The starting design was a 94-residue minibinder set against Endodeoxyribonuclease I. All structures and effects on binding described here came from computation rather than experiment.

Target sequence: MRTINEIIIHCSATPEGRDYSAKDIDRWHRARGWSKIGYHYVIRLNGDIEIGRSLAEIGAHCQGRNAHSIGVCYIGGLAADGKTPKDTRTMAQKQALLKLLRSLKKQFPEAHILGHRDTSPDLNHNGKVDKAEWVKACPSFDAEVEYKDI

Starting binder sequence: RKISEEELSELLRQYLEYLKKNDPKAYKSFSSEDEERFSKALRDFLSSYSEYAYVEVRLDGPNLRFYMYDSNGRLAGEAIMNVRDVINYGYDPQ

Here is the predicted structure of the unmutated complex.
Amino acid sequence: MRTINEIIIHCSATPEGRDYSAKDIDRWHRARGWSKIGYHYVIRLNGDIEIGRSLAEIGAHCQGRNAHSIGVCYIGGLAADGKTPKDTRTMAQKQALLKLLRSLKKQFPEAHILGHRDTSPDLNHNGKVDKAEWVKACPSFDAEVEYKDI
Amino acid sequence: RKISEEELSELLRQYLEYLKKNDPKAYKSFSSEDEERFSKALRDFLSSYSEYAYVEVRLDGPNLRFYMYDSNGRLAGEAIMNVRDVINYGYDPQ
């Protein structure tokens, strides 16, 4: 098994209430030039956990971080307007994320759980990645804080 | 570990032969820029496994397979990445 230091949470950046599958994301990623879906897990609106890449496969979800990370993507992350970042996680998705992340933490106890936006540079050197420093809003909630105690 | 120019050239040759047989359109469009991206990315990925005593790289069809060995010479890990993803530097989803 490759060394895993990070579990990075993403959203699909899709409007609230619209569901998509791992197969849909696979189609989108192939169309953009990648070999297949870049995430390891996809969390559907109803909480179903779908498998993307195997954990032995290096992902394609976070430039500079893929070699030692697991990519977890929940469907959603934008308001109904399809533009405004929003924490659109359903109750079922929140429960599925907790279940999955607890299981992954048992396998990789030293792995740090963080959101895609938490990988942005700390430009003002205050030891935190502040909102002004975000390269993107993904996953539209503070995953590092929410999952700190897992 | 550093990869030699000879090892890099051989991996690239094998990949181009794979493309010629299995994806002729991709073979015809494979540029010198793609070769440079492949070389740079592979060096970068090998350096990211510096905690292992040795990393072996082999091509298996369209995929690079990494075999990581500990200081006792035992297989301690494996990783797989498709060459197209190596060339594209990964993906930053929305």

The binder's third strand lay along target loops, with E78 hydrogen bonded backbone to backbone with target R2, and I80 likewise with target A56 and I58. On one side, the binder's third helix rested against target I58, A67 and H68. On the other, its fourth helix reached target G33, S35 and R53. Each mutant was compared with its parent, the best design up to that point.

## S48D

Binder S48, in the third helix, hydrogen bonded to target H68 through its backbone. Aspartate here greatly improved predicted binding, and the mutant became the parent.

The D48 side chain now bonded to H68, a natural pairing of carboxylate and imidazole. The pose also shifted, bringing binder R84 to the backbone of target W34 and binder Y91 against target I58, so the gain may have owed as much to reseating as to the new bond.

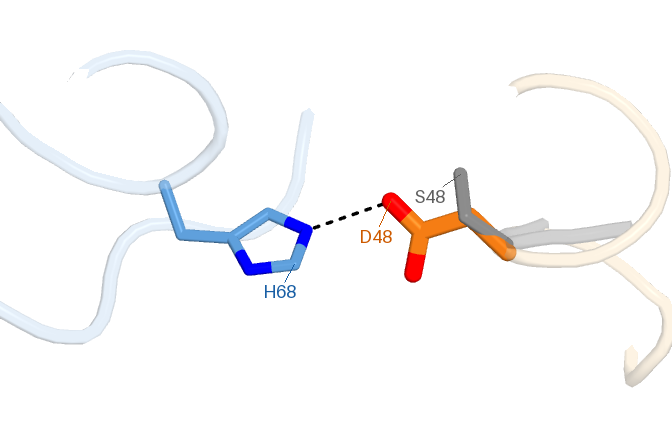
S48D beside target H68, with the old binder laid onto the new pose; in close-ups the old side chain is gray, the new one orange and target residues blue. Here and below, any dashes link polar atoms that lie close in one sampled model; the text counts only contacts that most of the models share.

## I80V

Besides its backbone bonds, binder I80 packed against target A56 and E57. With valine, predicted affinity fell sharply.

V80 kept the backbone bonds and the contact with E57 but no longer packed on A56. The binder moved, and its R84 let go of target W34. Removing a methyl group may have unsettled this particular seating.

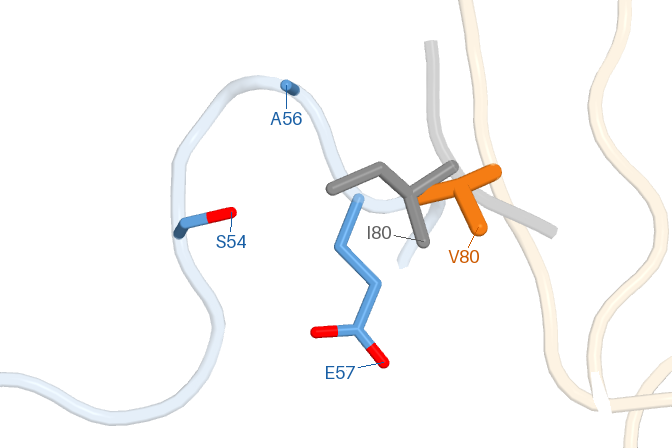
I80V with target S54, A56 and E57.

## Y49F

Binder Y49 lay against target R2 and hydrogen bonded to the backbone of target T3. Removing its hydroxyl strongly reduced predicted binding.

In a shifted pose, F49 sat against target I58 and H68, while binder R84 lost its bond to target W34. The hydroxyl had probably tethered the ring, something phenylalanine cannot do.

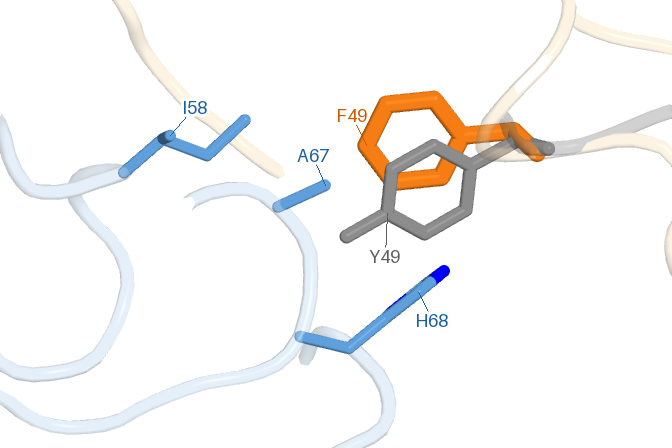
Y49F with target I58, A67 and H68, the old binder laid onto the new pose.

## Y49R

Arginine was next placed at binder position 49, where tyrosine engaged target R2 and T3. The result was a large fall in predicted affinity.

R49 only grazed target I58, A67 and H68. Although arginine can donate hydrogen bonds, its flexible, positive side chain was probably a poor substitute for a ring lying against another arginine.

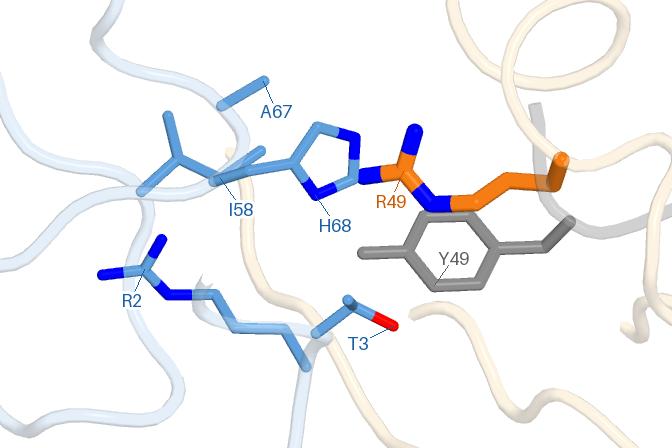
Y49R with target R2, T3, I58, A67 and H68.

## D85S

Binder D85, in the fourth helix, packed on target W34, bonded to the side chain and backbone of target S35, and formed a salt bridge with target R53. Serine left predicted binding greatly reduced.

The mutant could not be placed on the target with confidence. A short, neutral side chain presumably could not replace a carboxylate that held S35 and R53 together.

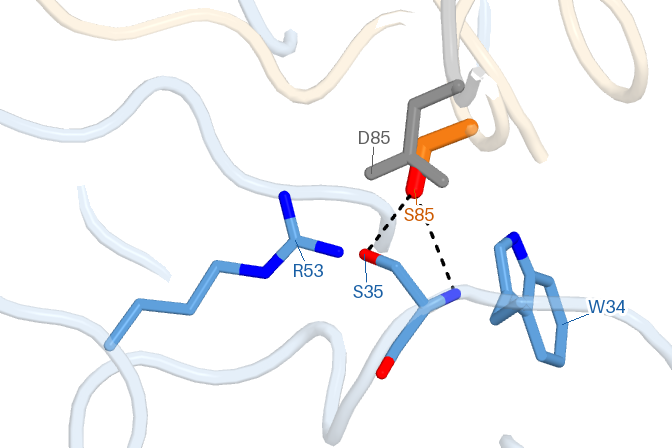
D85S with target W34, S35 and R53.

## I80L

Leucine replaced its isomer at binder position 80, which packed on target A56 and E57. Predicted affinity fell.

The backbone bonds and the E57 contact survived, but packing on A56 did not. With volume unchanged, the position of the side-chain branch probably mattered.

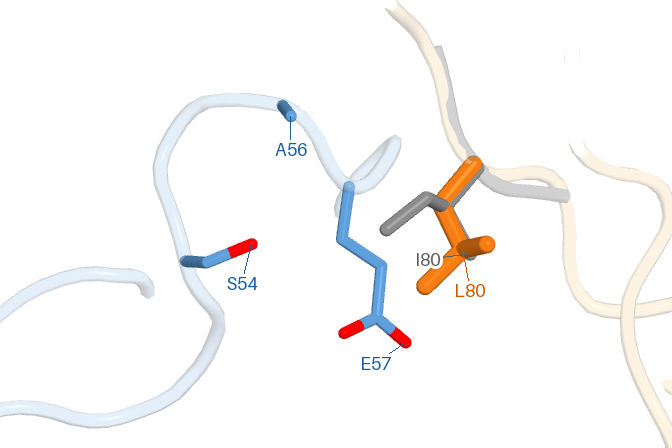
I80L with target S54, A56 and E57.

## I80A

This substitution trimmed binder I80, lying against target A56 and E57, to a methyl group. Predicted binding was much reduced.

The pose shifted and the residue's backbone bonds were lost, leaving only a glancing contact with target I58. Alanine offers little packing surface and favors strands less than isoleucine does, and either could have contributed.

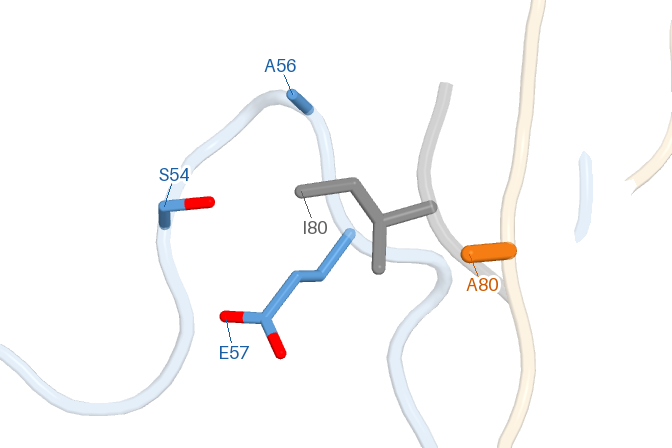
I80A with target S54, A56 and E57.

## D48E/E78R/I80R

In the parent, D48 bonded to target H68, E78 paired with the backbone of target R2, and I80 lay along target A56 to I58. Changing all three lowered predicted affinity steeply.

R80 gained a salt bridge with target E57 and a hydrogen bond to target S54, and the strand stayed paired. However, E48 exchanged the H68 bond for packing on target A67, and the shifted pose drew binder Y49 away from target R2 and T3. No single substitution could be blamed, but an attractive charge pair was evidently not enough.

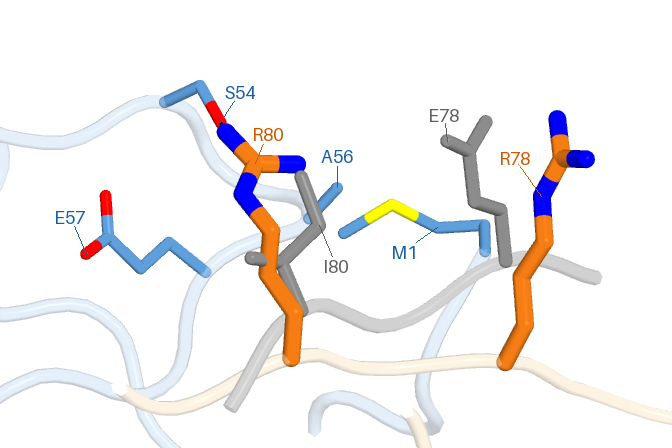
I80R and E78R with target M1, S54, A56 and E57.

## I80S

Small, polar serine took the place of binder I80 against target A56 and E57. Predicted binding was reduced.

S80 retained the backbone bonds without the side-chain packing, whose loss was a plausible cost. Yet serine fared less badly than valine, so size and hydrophobicity alone did not explain this position.

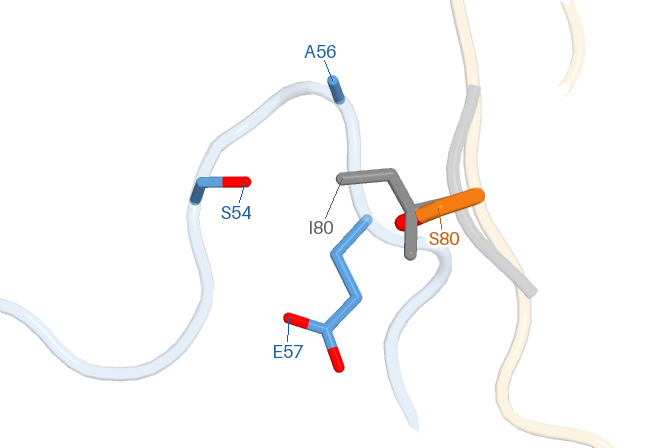
I80S with target S54, A56 and E57.

## F38Y

Binder F38, in the third helix, had no lasting contact with the target. Adding a hydroxyl caused a large drop in predicted affinity.

Y38 made no lasting contact either, but the pose changed: binder D48 lost its bond to target H68, and binder Y49 left target R2 and T3. Altered packing within the binder may have been responsible, though the contacts did not reveal the cause.

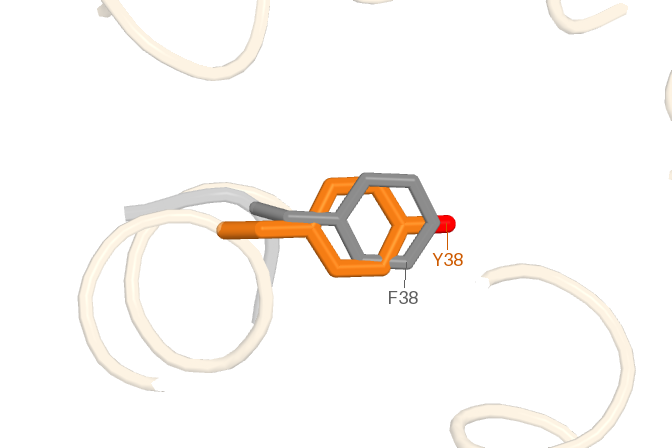
F38Y, with the old binder laid onto the new pose and no target residue near enough to draw.

## A41G/I80V/G90N

Binder A41, in the third helix, and G90, in a loop, did not steadily touch the target, whereas I80 lay against target A56 and E57. Together these substitutions improved predicted binding, and the mutant became the parent.

The backbone of N90 bonded to target Q63, V80 kept its backbone pairing, and G41 stayed out of contact. In the new pose, binder F45 packed on target I58, and the bond from binder Y49 moved from target T3 to the backbone of target A67. Binder D48 gave up its bond to target H68. No one substitution could be credited, but I80V, costly alone, was acceptable in this company, perhaps because the seating had changed.

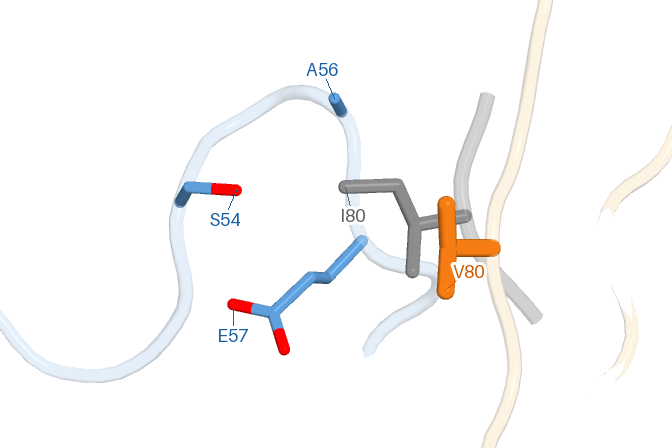
I80V, within the triple mutant, with target S54, A56 and E57.

## Y49F in the new parent

Binder Y49 now packed on target R2, A67 and H68 and bonded to the backbone of A67. Phenylalanine reduced predicted binding.

The ring stayed against A67 and H68 but lost R2 and the hydrogen bond. Backbone bonds from binder E78 to target R2 and from binder V80 to target A56 also disappeared. In both settings, the hydroxyl seemed to steady more than its own contact.

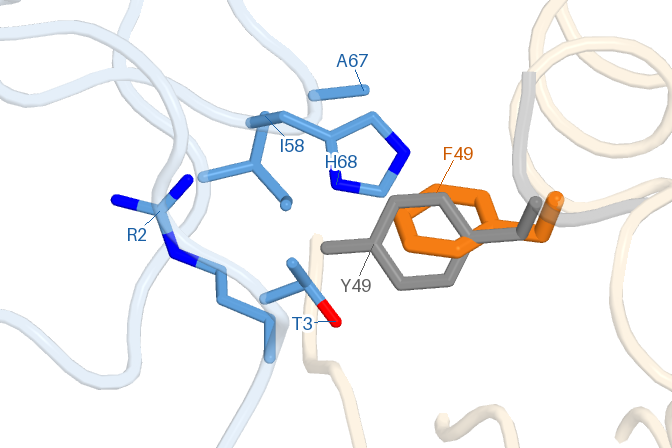
Y49F with target R2, T3, I58, A67 and H68.

## E51R

Binder E51, in the loop after the third helix, hydrogen bonded to target H68. When its charge was reversed, predicted affinity fell.

R51 bonded to target T3 instead. A carboxylate was probably the better partner for the histidine, particularly now that binder D48 no longer bonded to it.

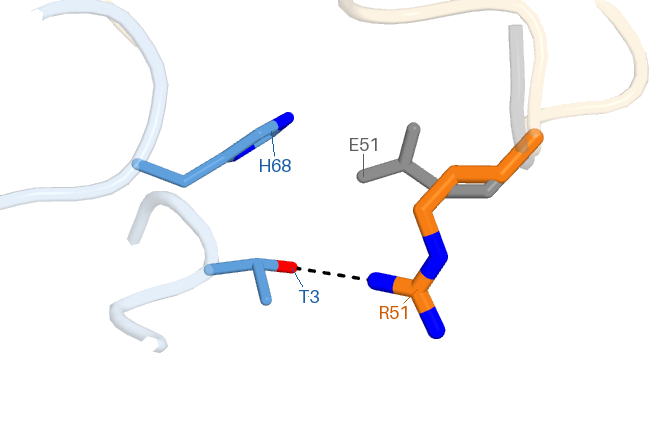
E51R with target T3 and H68.

## A76D/E78D/V80Q

All three sites lay on the binder's third strand: A76 brushed target M1, E78 paired with target R2, and V80 with target A56 and I58. Predicted binding was reduced in the triple mutant.

D76 made no lasting contact, and D78 kept its pairing while adding a bond to the backbone of M1. Q80 lost its backbone bonds and merely skimmed target A56 to I58. Weaker strand pairing was a likely cause, though the substitutions were not separated.

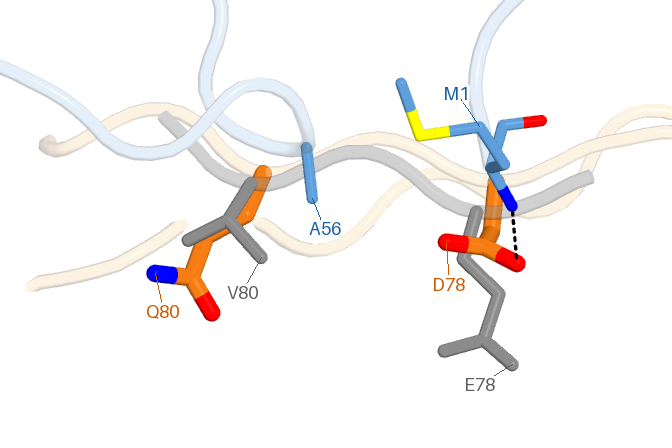
V80Q and E78D with target M1 and A56.

## E78M/N82Y/N88F

Binder E78 paired with target R2, N82 packed on target S35, and N88 bonded to the backbone of target G33 while touching target W34. Replacing them with more hydrophobic residues lowered predicted affinity greatly.

No reliable pose emerged. Phenylalanine cannot make the side-chain bond of N88, and new rings might have crowded the target loop around W34, but the individual effects remained unknown.

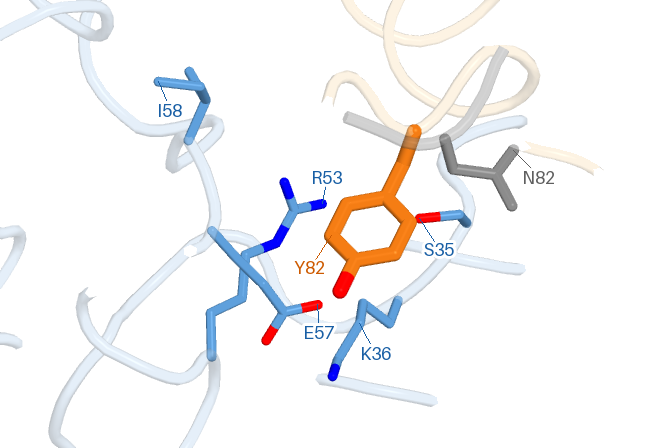
N82Y with target S35, K36, R53, E57 and I58, the mutant laid onto the parent's pose.

## F45I

Binder F45, in the third helix, packed against target I58. With isoleucine, predicted affinity rose substantially, and this mutant became the parent.

I45 itself made only slight contact with I58. Instead, binder Y49 gained packing on I58, V80 on target E57 and D85 on target W34, although binder R84 lost a bond to target G33. The smaller side chain may have let the surrounding surfaces settle closer together.

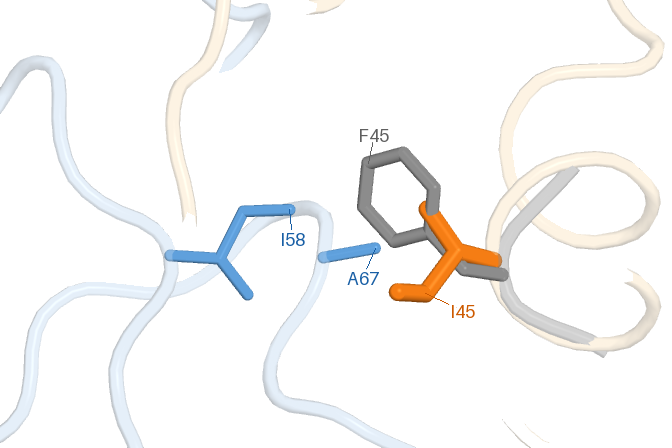
F45I with target I58 and A67.

## D85E

Binder D85 packed on target W34 and S35, bonded to S35 and formed a salt bridge with target R53, close to the like charge of target E57. Lengthening it by a methylene group greatly reduced predicted binding.

E85 preserved the hydrogen bonds and salt bridge and even added packing on R53, so the contacts did not explain the loss. Considered alongside D85S, the result suggested that the site needed aspartate's short reach as well as its charge.

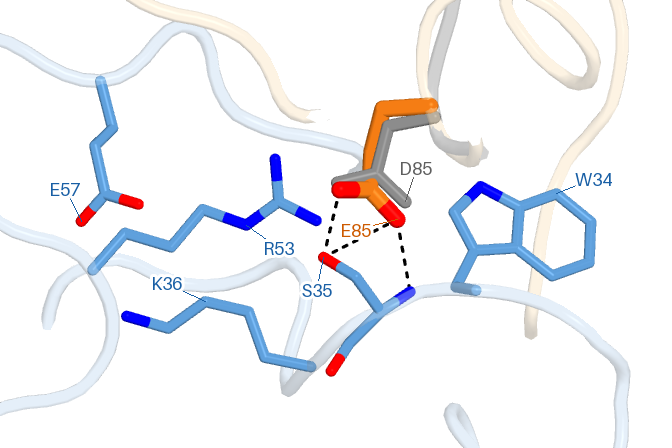
D85E with target W34, S35, K36, R53 and E57.

## The final design

The best design carried A41G/F45I/S48D/I80V/G90N. Its interface was modelled with confidence, and its predicted binding was greatly improved over the start.

Final binder sequence: RKISEEELSELLRQYLEYLKKNDPKAYKSFSSEDEERFSKGLRDILSDYSEYAYVEVRLDGPNLRFYMYDSNGRLAGEAVMNVRDVINYNYDPQ

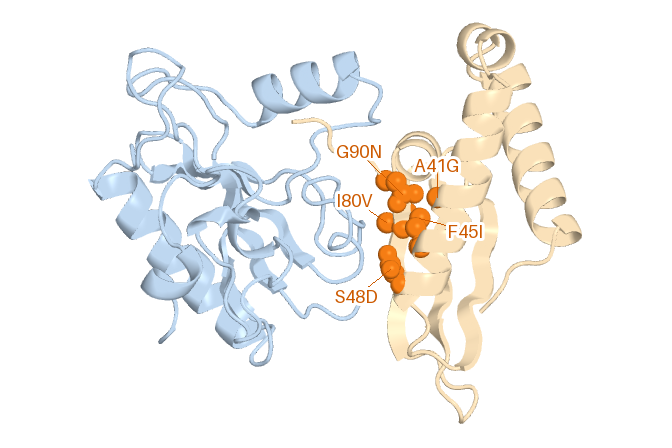
The final complex, with the target pale blue, the binder pale orange and side chains that differ from the start shown as orange spheres.

## What the target favors

The predictions favor a binder strand that pairs with the target backbone at R2, A56 and I58. At binder position 80 this called for a β-branched, nonpolar residue: isoleucine beat every single replacement, and valine served only alongside other changes. Aspartate was preferred at binder position 85, facing target S35 and R53, with asparagine retained at 82 and 88 beside target G33 to S35.

Around target I58, A67 and H68, the predictions favor tyrosine at binder position 49, supplying both a ring and a hydroxyl, and isoleucine over phenylalanine at 45. They also favor glutamate at 51 and aspartate at 48, although the latter ended up packing on A67 without its bond to H68. The binder's tail, Y91 to Q94, added contacts with target residues including H29, W34, C62 and Q63, but was never varied.

The predictions argue against arginine at binder positions 49 and 51, a shorter or longer side chain at 85, tyrosine at 38, and replacing the polar residues at 78, 82 and 88 together with hydrophobic ones. They also caution against counting a new salt bridge or hydrogen bond as a gain until its effect on the whole pose is known.